The target was an HNH endonuclease, or possibly one domain of it.

Target sequence: MSYTERYGRQTVAIRSNGVCERCDAGRATDWSHRKARGQQGSWEPSNGLGLCRGCHAWAHAHPKAATVLGIFISAHDMRPPEEIPVVTRHGRVYLLNSGAIIAAEPTLTDLPTDIRHALEEITPPWSNR

Starting binder sequence: MSKLKRLLLMIMASFYDLFKDDPELTKKFIEYFKERIEEAGGSINEQVLLDIFDDFMSEHFWV

Predicted complex (target, then binder):
Amino acid sequence: MSYTERYGRQTVAIRSNGVCERCDAGRATDWSHRKARGQQGSWEPSNGLGLCRGCHAWAHAHPKAATVLGIFISAHDMRPPEEIPVVTRHGRVYLLNSGAIIAAEPTLTDLPTDIRHALEEITPPWSNR
Amino acid sequence: MSKLKRLLLMIMASFYDLFKDDPELTKKFIEYFKERIEEAGGSINEQVLLDIFDDFMSEHFWV
């Protein structure tokens, strides 16, 4: 735990550019720890997300979903936050402590065949999006 | 790829990374999403998709 709060906040502020990292619409007003401070969470930039109040409140109201998306990190997950992907406005990414963002987006070929076919069979009415 | 389909793909990949050792849960997950997306029809958007995901997770406290 060698990162200061100042470094963490500055790095995440630069990375987010003032815009919520989940919704891409609200102002990034809250610094959200992925692994909570009471569970050995730190100020390292990979452990922080710049969130608007709504997205921050959503994550706290839905911690299981937030954990699957990587917004929260379980206290029992011993991997460093840099190695745990998170679904953000940048896509599904790894967040490095330098402030760099590494793409971790899946491709259809990376999923098992039955999952890929199920996804392709979902025919939603969102063609205009 | 549409924004919504990309979000669904990211949700599925994130779910699969965590629960790949439980194929029955994965099957339930896929069927749940299929049904709920069809029910939403033209009302589907990113928030509805996240709500569907949260509803599934709330019904299964862990695997």
């Amino acid at each position: 735990m060698s990162y200061t709060e100042r470094y963490g906040r500055q790095t995440v502020a630069i990375r987010s550019n003032g815009v919520c990292e989940r919704c891409d619409a609200g102002r990034a007003t809250d610094w959200s720890h992925r692994k909570a401070r009471g569970q050995q969470g730190s100020w390292e930039p990979s452990n922080g997300l710049g969130l608007c109040r709504g997205c921050h409140a959503w994550a706290h109201a839905h911690p299981k979903a937030a954990t699957v998306l990587g917004i929260f990190i379980s206290a029992h997950d011993m991997r460093p936050p840099e190695e745990i992907p998170v679904v953000t406005r940048h896509g599904r990414v790894y967040l490095l402590n330098s402030g760099a963002i590494i793409a971790a987006e899946p491709t259809l070929t990376d999923l098992p065949t039955d999952i890929r076919h199920a996804l392709e069979e979902i025919t939603p009415p969102w063609s205009n999006r | 790829m549409s924004k919504l389909k990309r979000l669904l793909l990211m949700i599925m990949a994130s779910f699969y990374d965590l629960f790949k050792d439980d194929p029955e849960l994965t099957k339930k997950f896929i069927e749940y999403f299929k049904e709920r997306i069809e029910e939403a029809g033209g009302s589907i958007n990113e928030q509805v998709l996240l709500d569907i995901f949260d509803d599934f997770m709330s019904e299964h406290f862990w695997v």

Every structure and every statement about binding here came from computational prediction, not from measurement.

Round 1 made the mutation A13Y in the binder's first helix, where the alanine had rested against target P106. With this mutation, the complex was predicted to form more readily. Y13 kept P106 and also reached target R92 and L111, so the aromatic ring probably filled space that a methyl group had left empty. Elsewhere, binder R6 gained a hydrogen bond to the backbone of target H90, and binder E46 a salt bridge with target R22. The variant became the parent sequence.

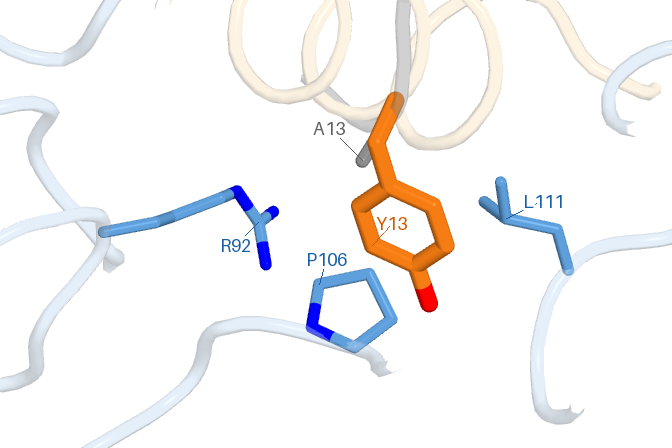
A13Y beside target R92, P106 and L111, with the old side chain in gray, the new one in orange and target residues in blue. In every panel, a dashed line is a polar contact in that particular model; the text counts only contacts that most of the models share.

Round 2 combined S2M and K5E in the first helix. In the parent sequence, S2 had no lasting contact with the target, and K5 lay against target W126. The resulting variant was predicted to be the stronger binder. M2 found no partner and E5 still lay against W126, while binder L9 shifted from target L111 and L119 to P106 and T107. These contacts did not explain the gain, and neither mutation could be credited alone. Both were carried forward.

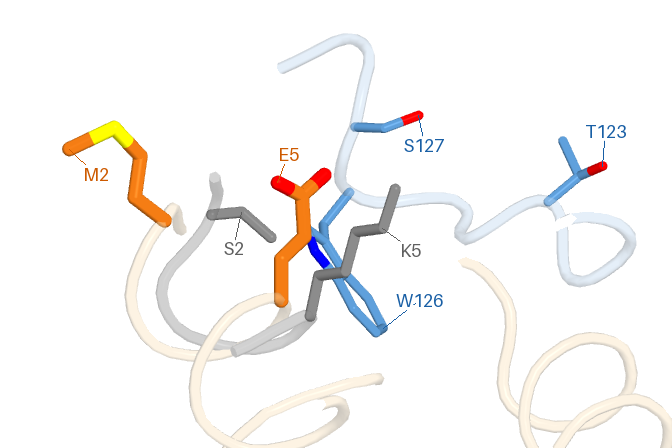
K5E and S2M, shown with target T123, W126 and S127.

Round 3 tested S14N, also in the first helix. The serine had touched target V68 and hydrogen-bonded to R92. The computed verdict was impaired binding. N14 kept those contacts and added a hydrogen bond to the V68 backbone, but the salt bridges from binder D17 to target R92 and from binder E46 to target R22 disappeared. The larger amide may have disturbed the arrangement around R92 by more than its new bond was worth. The serine stayed.

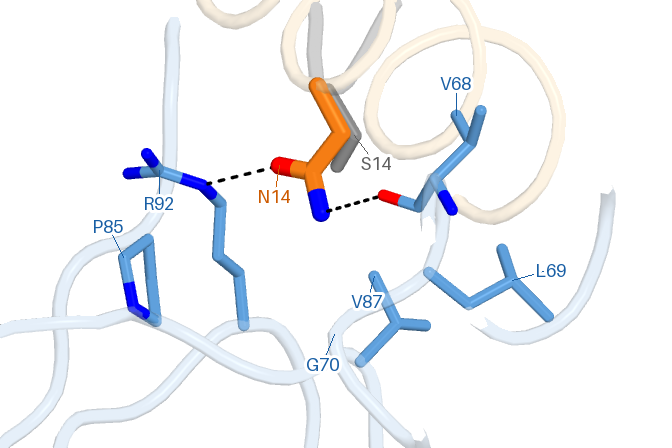
S14N among target V68, L69, G70, P85, V87 and R92.

Round 4 paired E5Q with G42E. E5 had lain against target W126, and G42, in a binder loop, had only grazed P125 and R129. Carrying both mutations, the modelled complex appeared less stable than that of the parent sequence. Q5 lay against target S127 instead of W126, E42 held no contact, and binder I37 lost target P125. Looser packing on this target loop or the loss of a flexible glycine could have been responsible. The two effects could not be separated, and neither mutation was kept.

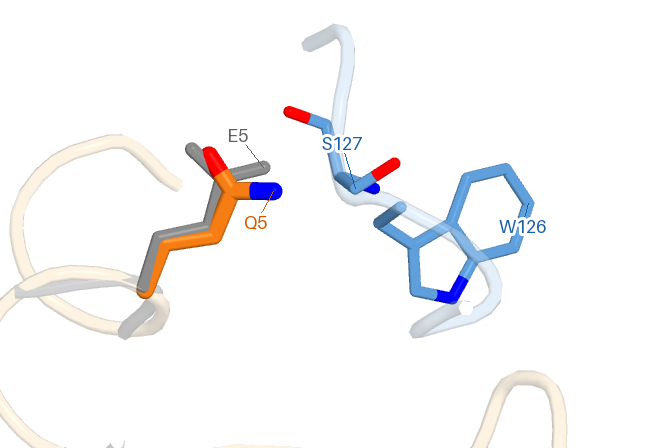
E5Q with target W126 and S127.

Round 5 introduced R6N in the first helix. The arginine had formed a salt bridge with target E105 and a hydrogen bond to the H90 backbone. Bearing this substitution, the binder was predicted to bind much less strongly. N6 engaged nothing on the target, and binder M10, F15 and K27 lost their packing against target G91, V68 and D114, respectively. Asparagine is short and neutral, so it presumably lacked both the reach and the charge that this site rewarded. R6 was retained.

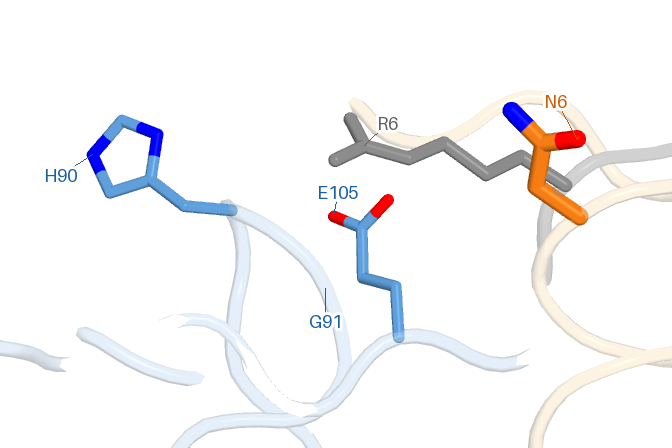
R6N near target H90, G91 and E105.

Round 6 made F53L in the third helix, where the phenylalanine had sat against A65, V68 and L69 on a target helix. The complex was predicted to form far more readily. L53 touched the same residues, and contact with target A65 passed from binder M57 to D54. The smaller aliphatic side chain may have let the helices fit together better than a rigid ring allowed, although such modest changes in contact hardly accounted for the size of the gain. F53L joined the parent sequence.

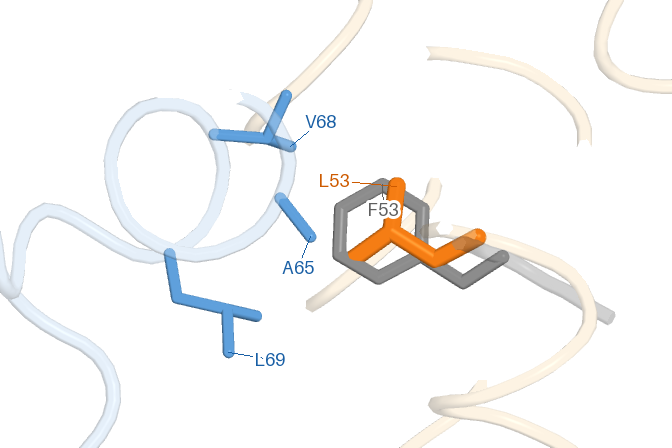
F53L against target A65, V68 and L69.

Round 7 tested K27L in the second helix. The lysine had lain alongside target D114 and formed a salt bridge with it. The variant was predicted to be neither appreciably stronger nor weaker. L27 turned to target I115, which binder I30 now also touched. New hydrophobic contact may have roughly offset the lost charge pair. The parent sequence kept its lysine.

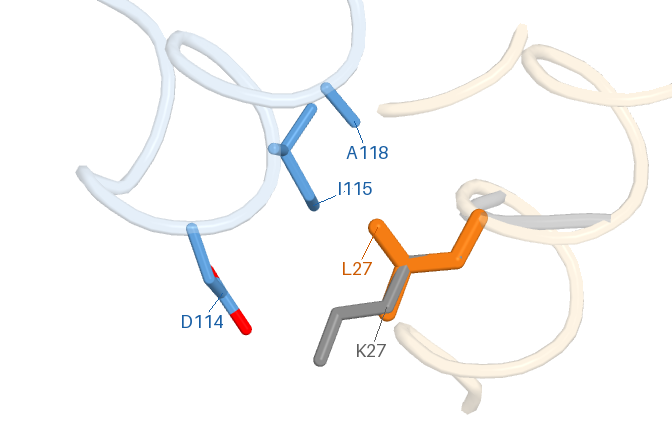
K27L with target D114, I115 and A118.

Round 8 lengthened an acidic side chain in the first helix with D17E. The aspartate had been paired with target R92. For predicted binding, the verdict was essentially no change. E17 formed the same salt bridge, which suggested that either side-chain length could present the charge. The mutation was not carried forward.

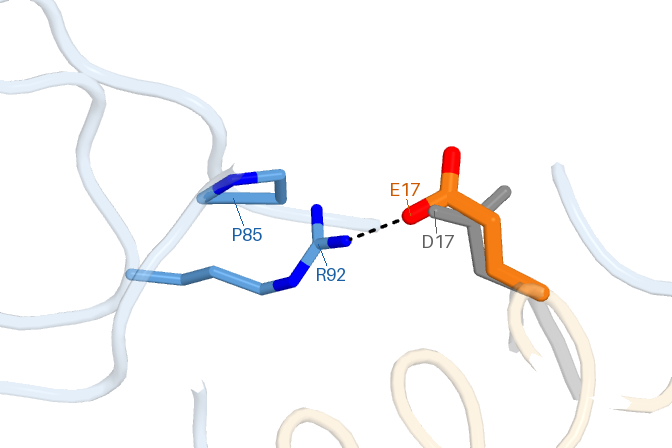
D17E beside target P85 and R92.

Round 9 introduced M57V in the third helix, where the methionine had touched target K64 and V68. Carrying it, the modelled complex appeared about as stable as that of the parent sequence. V57 kept K64 and exchanged V68 for A65, while binder F61 lost its packing against K64. The site seemed to accommodate either hydrophobic shape, and M57 stayed.

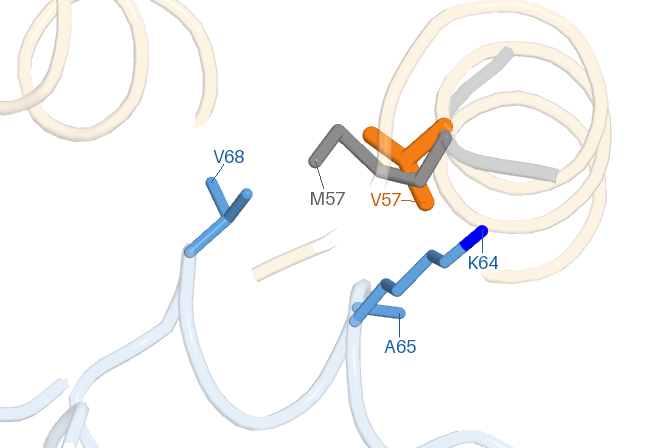
M57V with target K64, A65 and V68.

Round 10 made L4H near the start of the first helix. The leucine had leaned on target W126. With histidine there, the binder was predicted to bind less strongly. H4 made no lasting contact, and binder L8 also came away from W126. Binder M10 and K27 lost their packing against target P106 and D114, respectively. A more polar side chain was probably a poorer partner for the tryptophan ring and may have loosened the neighboring contacts. L4 was retained.

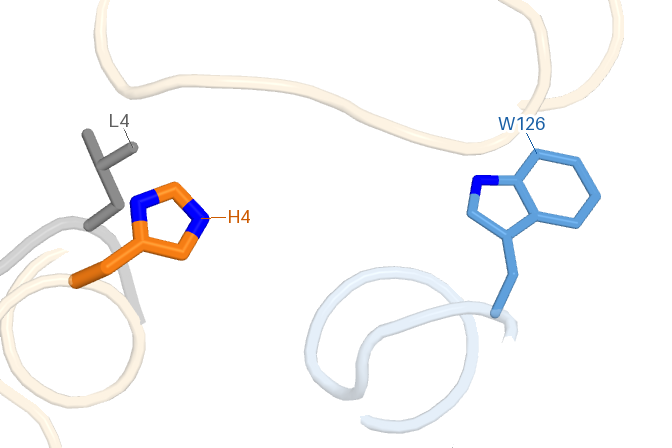
L4H and target W126.

Round 11 trimmed a side chain in the second helix with I30V. The isoleucine had rested on target A118 and L119. The complex was expected to form about as readily as before. V30 kept only A118, and binder Y16 lost target I115, while binder L9 gained target L108. The missing methyl group apparently mattered little, perhaps because packing was redistributed. The parent sequence was unchanged.

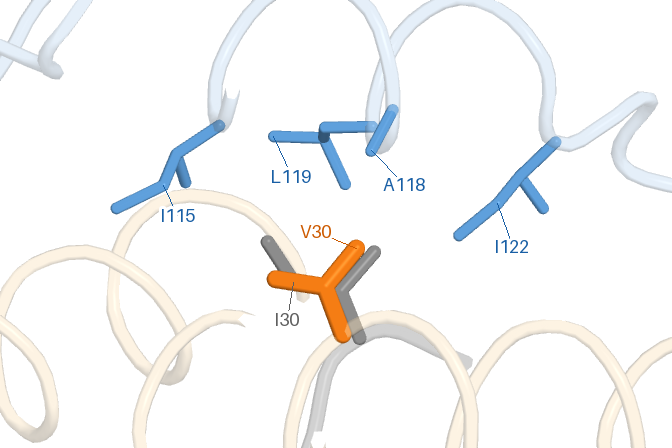
I30V near target I115, A118, L119 and I122.

Round 12 tested R6Y, replacing the arginine that bonded to target E105 and the H90 backbone. This variant was predicted to be a weaker binder than the parent sequence. Y6 lay against target G91 and E105 and hydrogen-bonded to E105, but the salt bridge and the H90 bond were gone. Tyrosine could reach the site where asparagine could not, which may explain its milder penalty. Both results suggested that a long, positively charged side chain suited this position, and R6 stayed.

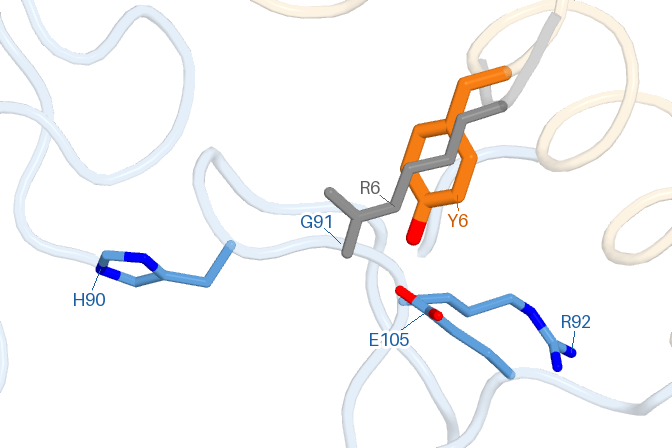
R6Y with target H90, G91, R92 and E105.

Round 13 placed M1W at the binder's N-terminus, where the methionine had no regular partner on the target. The prediction was for impaired binding. W1 merely brushed target C23. Binder I37 moved from target P125 to P124, and binder L50 picked up target W58. The bulky ring offered little new interface and may have nudged the pose, but the contacts gave no clear cause. The mutation was dropped.

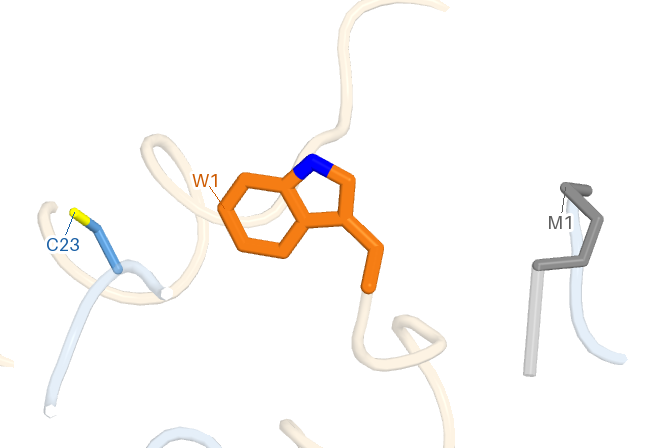
M1W near target C23, with the old binder superimposed on the new pose.

Round 14 combined L4Q and F61H. L4 had leaned on target W126, while F61, in the binder's C-terminal loop, had touched target K64 and made a backbone hydrogen bond with it. Carrying the pair, the modelled complex appeared less stable. Neither Q4 nor H61 held on to the target, and binder R6 lost its bond to the H90 backbone. The result agreed with L4H in suggesting a preference for a nonpolar residue at position 4, although the share due to F61H was unknown. Neither mutation was kept.

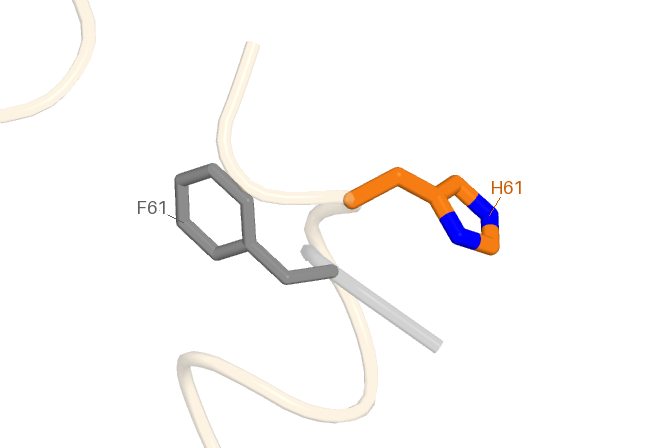
F61H, with the old binder superimposed on the new pose and no target residue close enough to be drawn.

Round 15 made Y16Q in the first helix. The tyrosine had covered target L111, P112 and I115. Bearing the glutamine, the binder was predicted to bind less strongly. Q16 kept L111 and P112 but not I115, and binder L9 lost target T107, though binder D17 gained a salt bridge with target R79. A narrow polar side chain probably covered this hydrophobic patch less well than an aromatic ring. Y16 was retained.

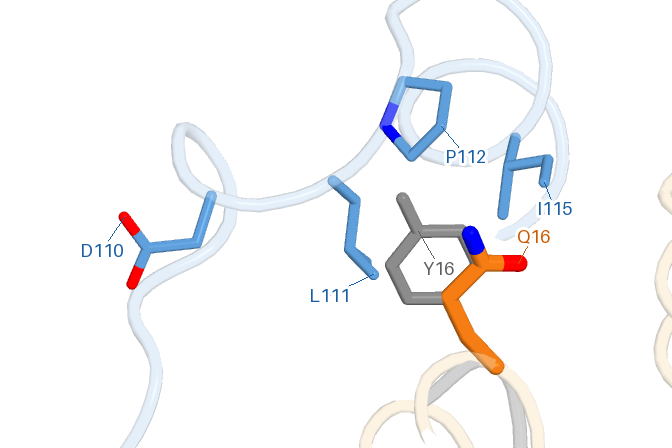
Y16Q with target D110, L111, P112 and I115.

Round 16 paired M1Y with L18Y. M1 had been free of lasting target contacts, and L18, in the first helix, had sat against target T67 and V68. With both mutations, the complex was predicted to form less readily. Y1 only skimmed target D24 and R89, and Y18 kept T67 but lost V68. The ring may have fitted poorly at position 18, but an aromatic residue at position 1 had already been unfavorable on its own, so either mutation could have been responsible. Both were discarded.

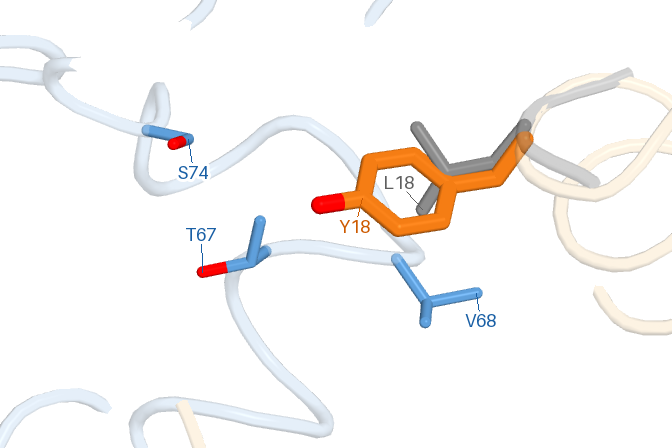
L18Y near target T67, V68 and S74.

The best design overall was the one from round 6, carrying S2M, K5E, A13Y and F53L. Its modelled interface was a confident one, and it was predicted to bind far better than the starting design.

Final binder sequence: MMKLERLLLMIMYSFYDLFKDDPELTKKFIEYFKERIEEAGGSINEQVLLDILDDFMSEHFWV

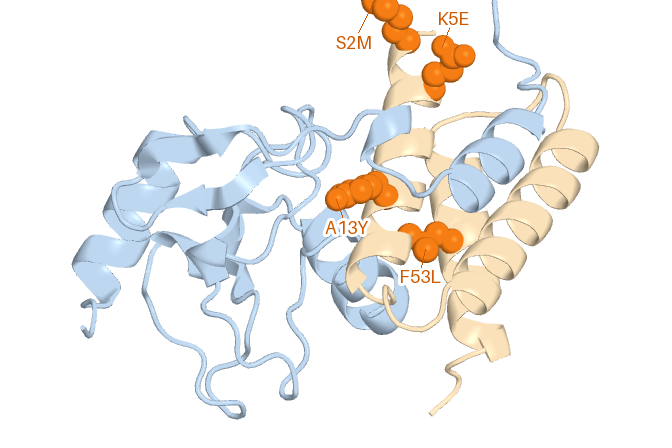
The whole final complex, with the target in pale blue, the binder in pale orange and the side chains that differ from the start as orange spheres.

Against this target, the predictions favored hydrophobic coverage held in place by well-positioned polar contacts. In the binder's first helix, they favored arginine at position 6 for target E105 and the H90 backbone, tyrosine at 13 against R92, P106 and L111, and tyrosine at 16 over L111, P112 and I115. A nonpolar residue at 4 suited target W126, which binder L8, I37 and I44 also touched. Near target R92, a small serine at 14 was preferred, and either acidic residue served at 17. Against target A65, V68 and L69, leucine at 53 did much better than phenylalanine. Positions 27, 30 and 57 tolerated the hydrophobic replacements tried, without gain.

The predictions argued most strongly against giving up R6. They also disfavored polar replacements at 4 and 16, a larger amide at 14 and a bulky aromatic residue at the N-terminus. The evidence against changing G42, F61 or L18 was weaker, because each was mutated only together with another position.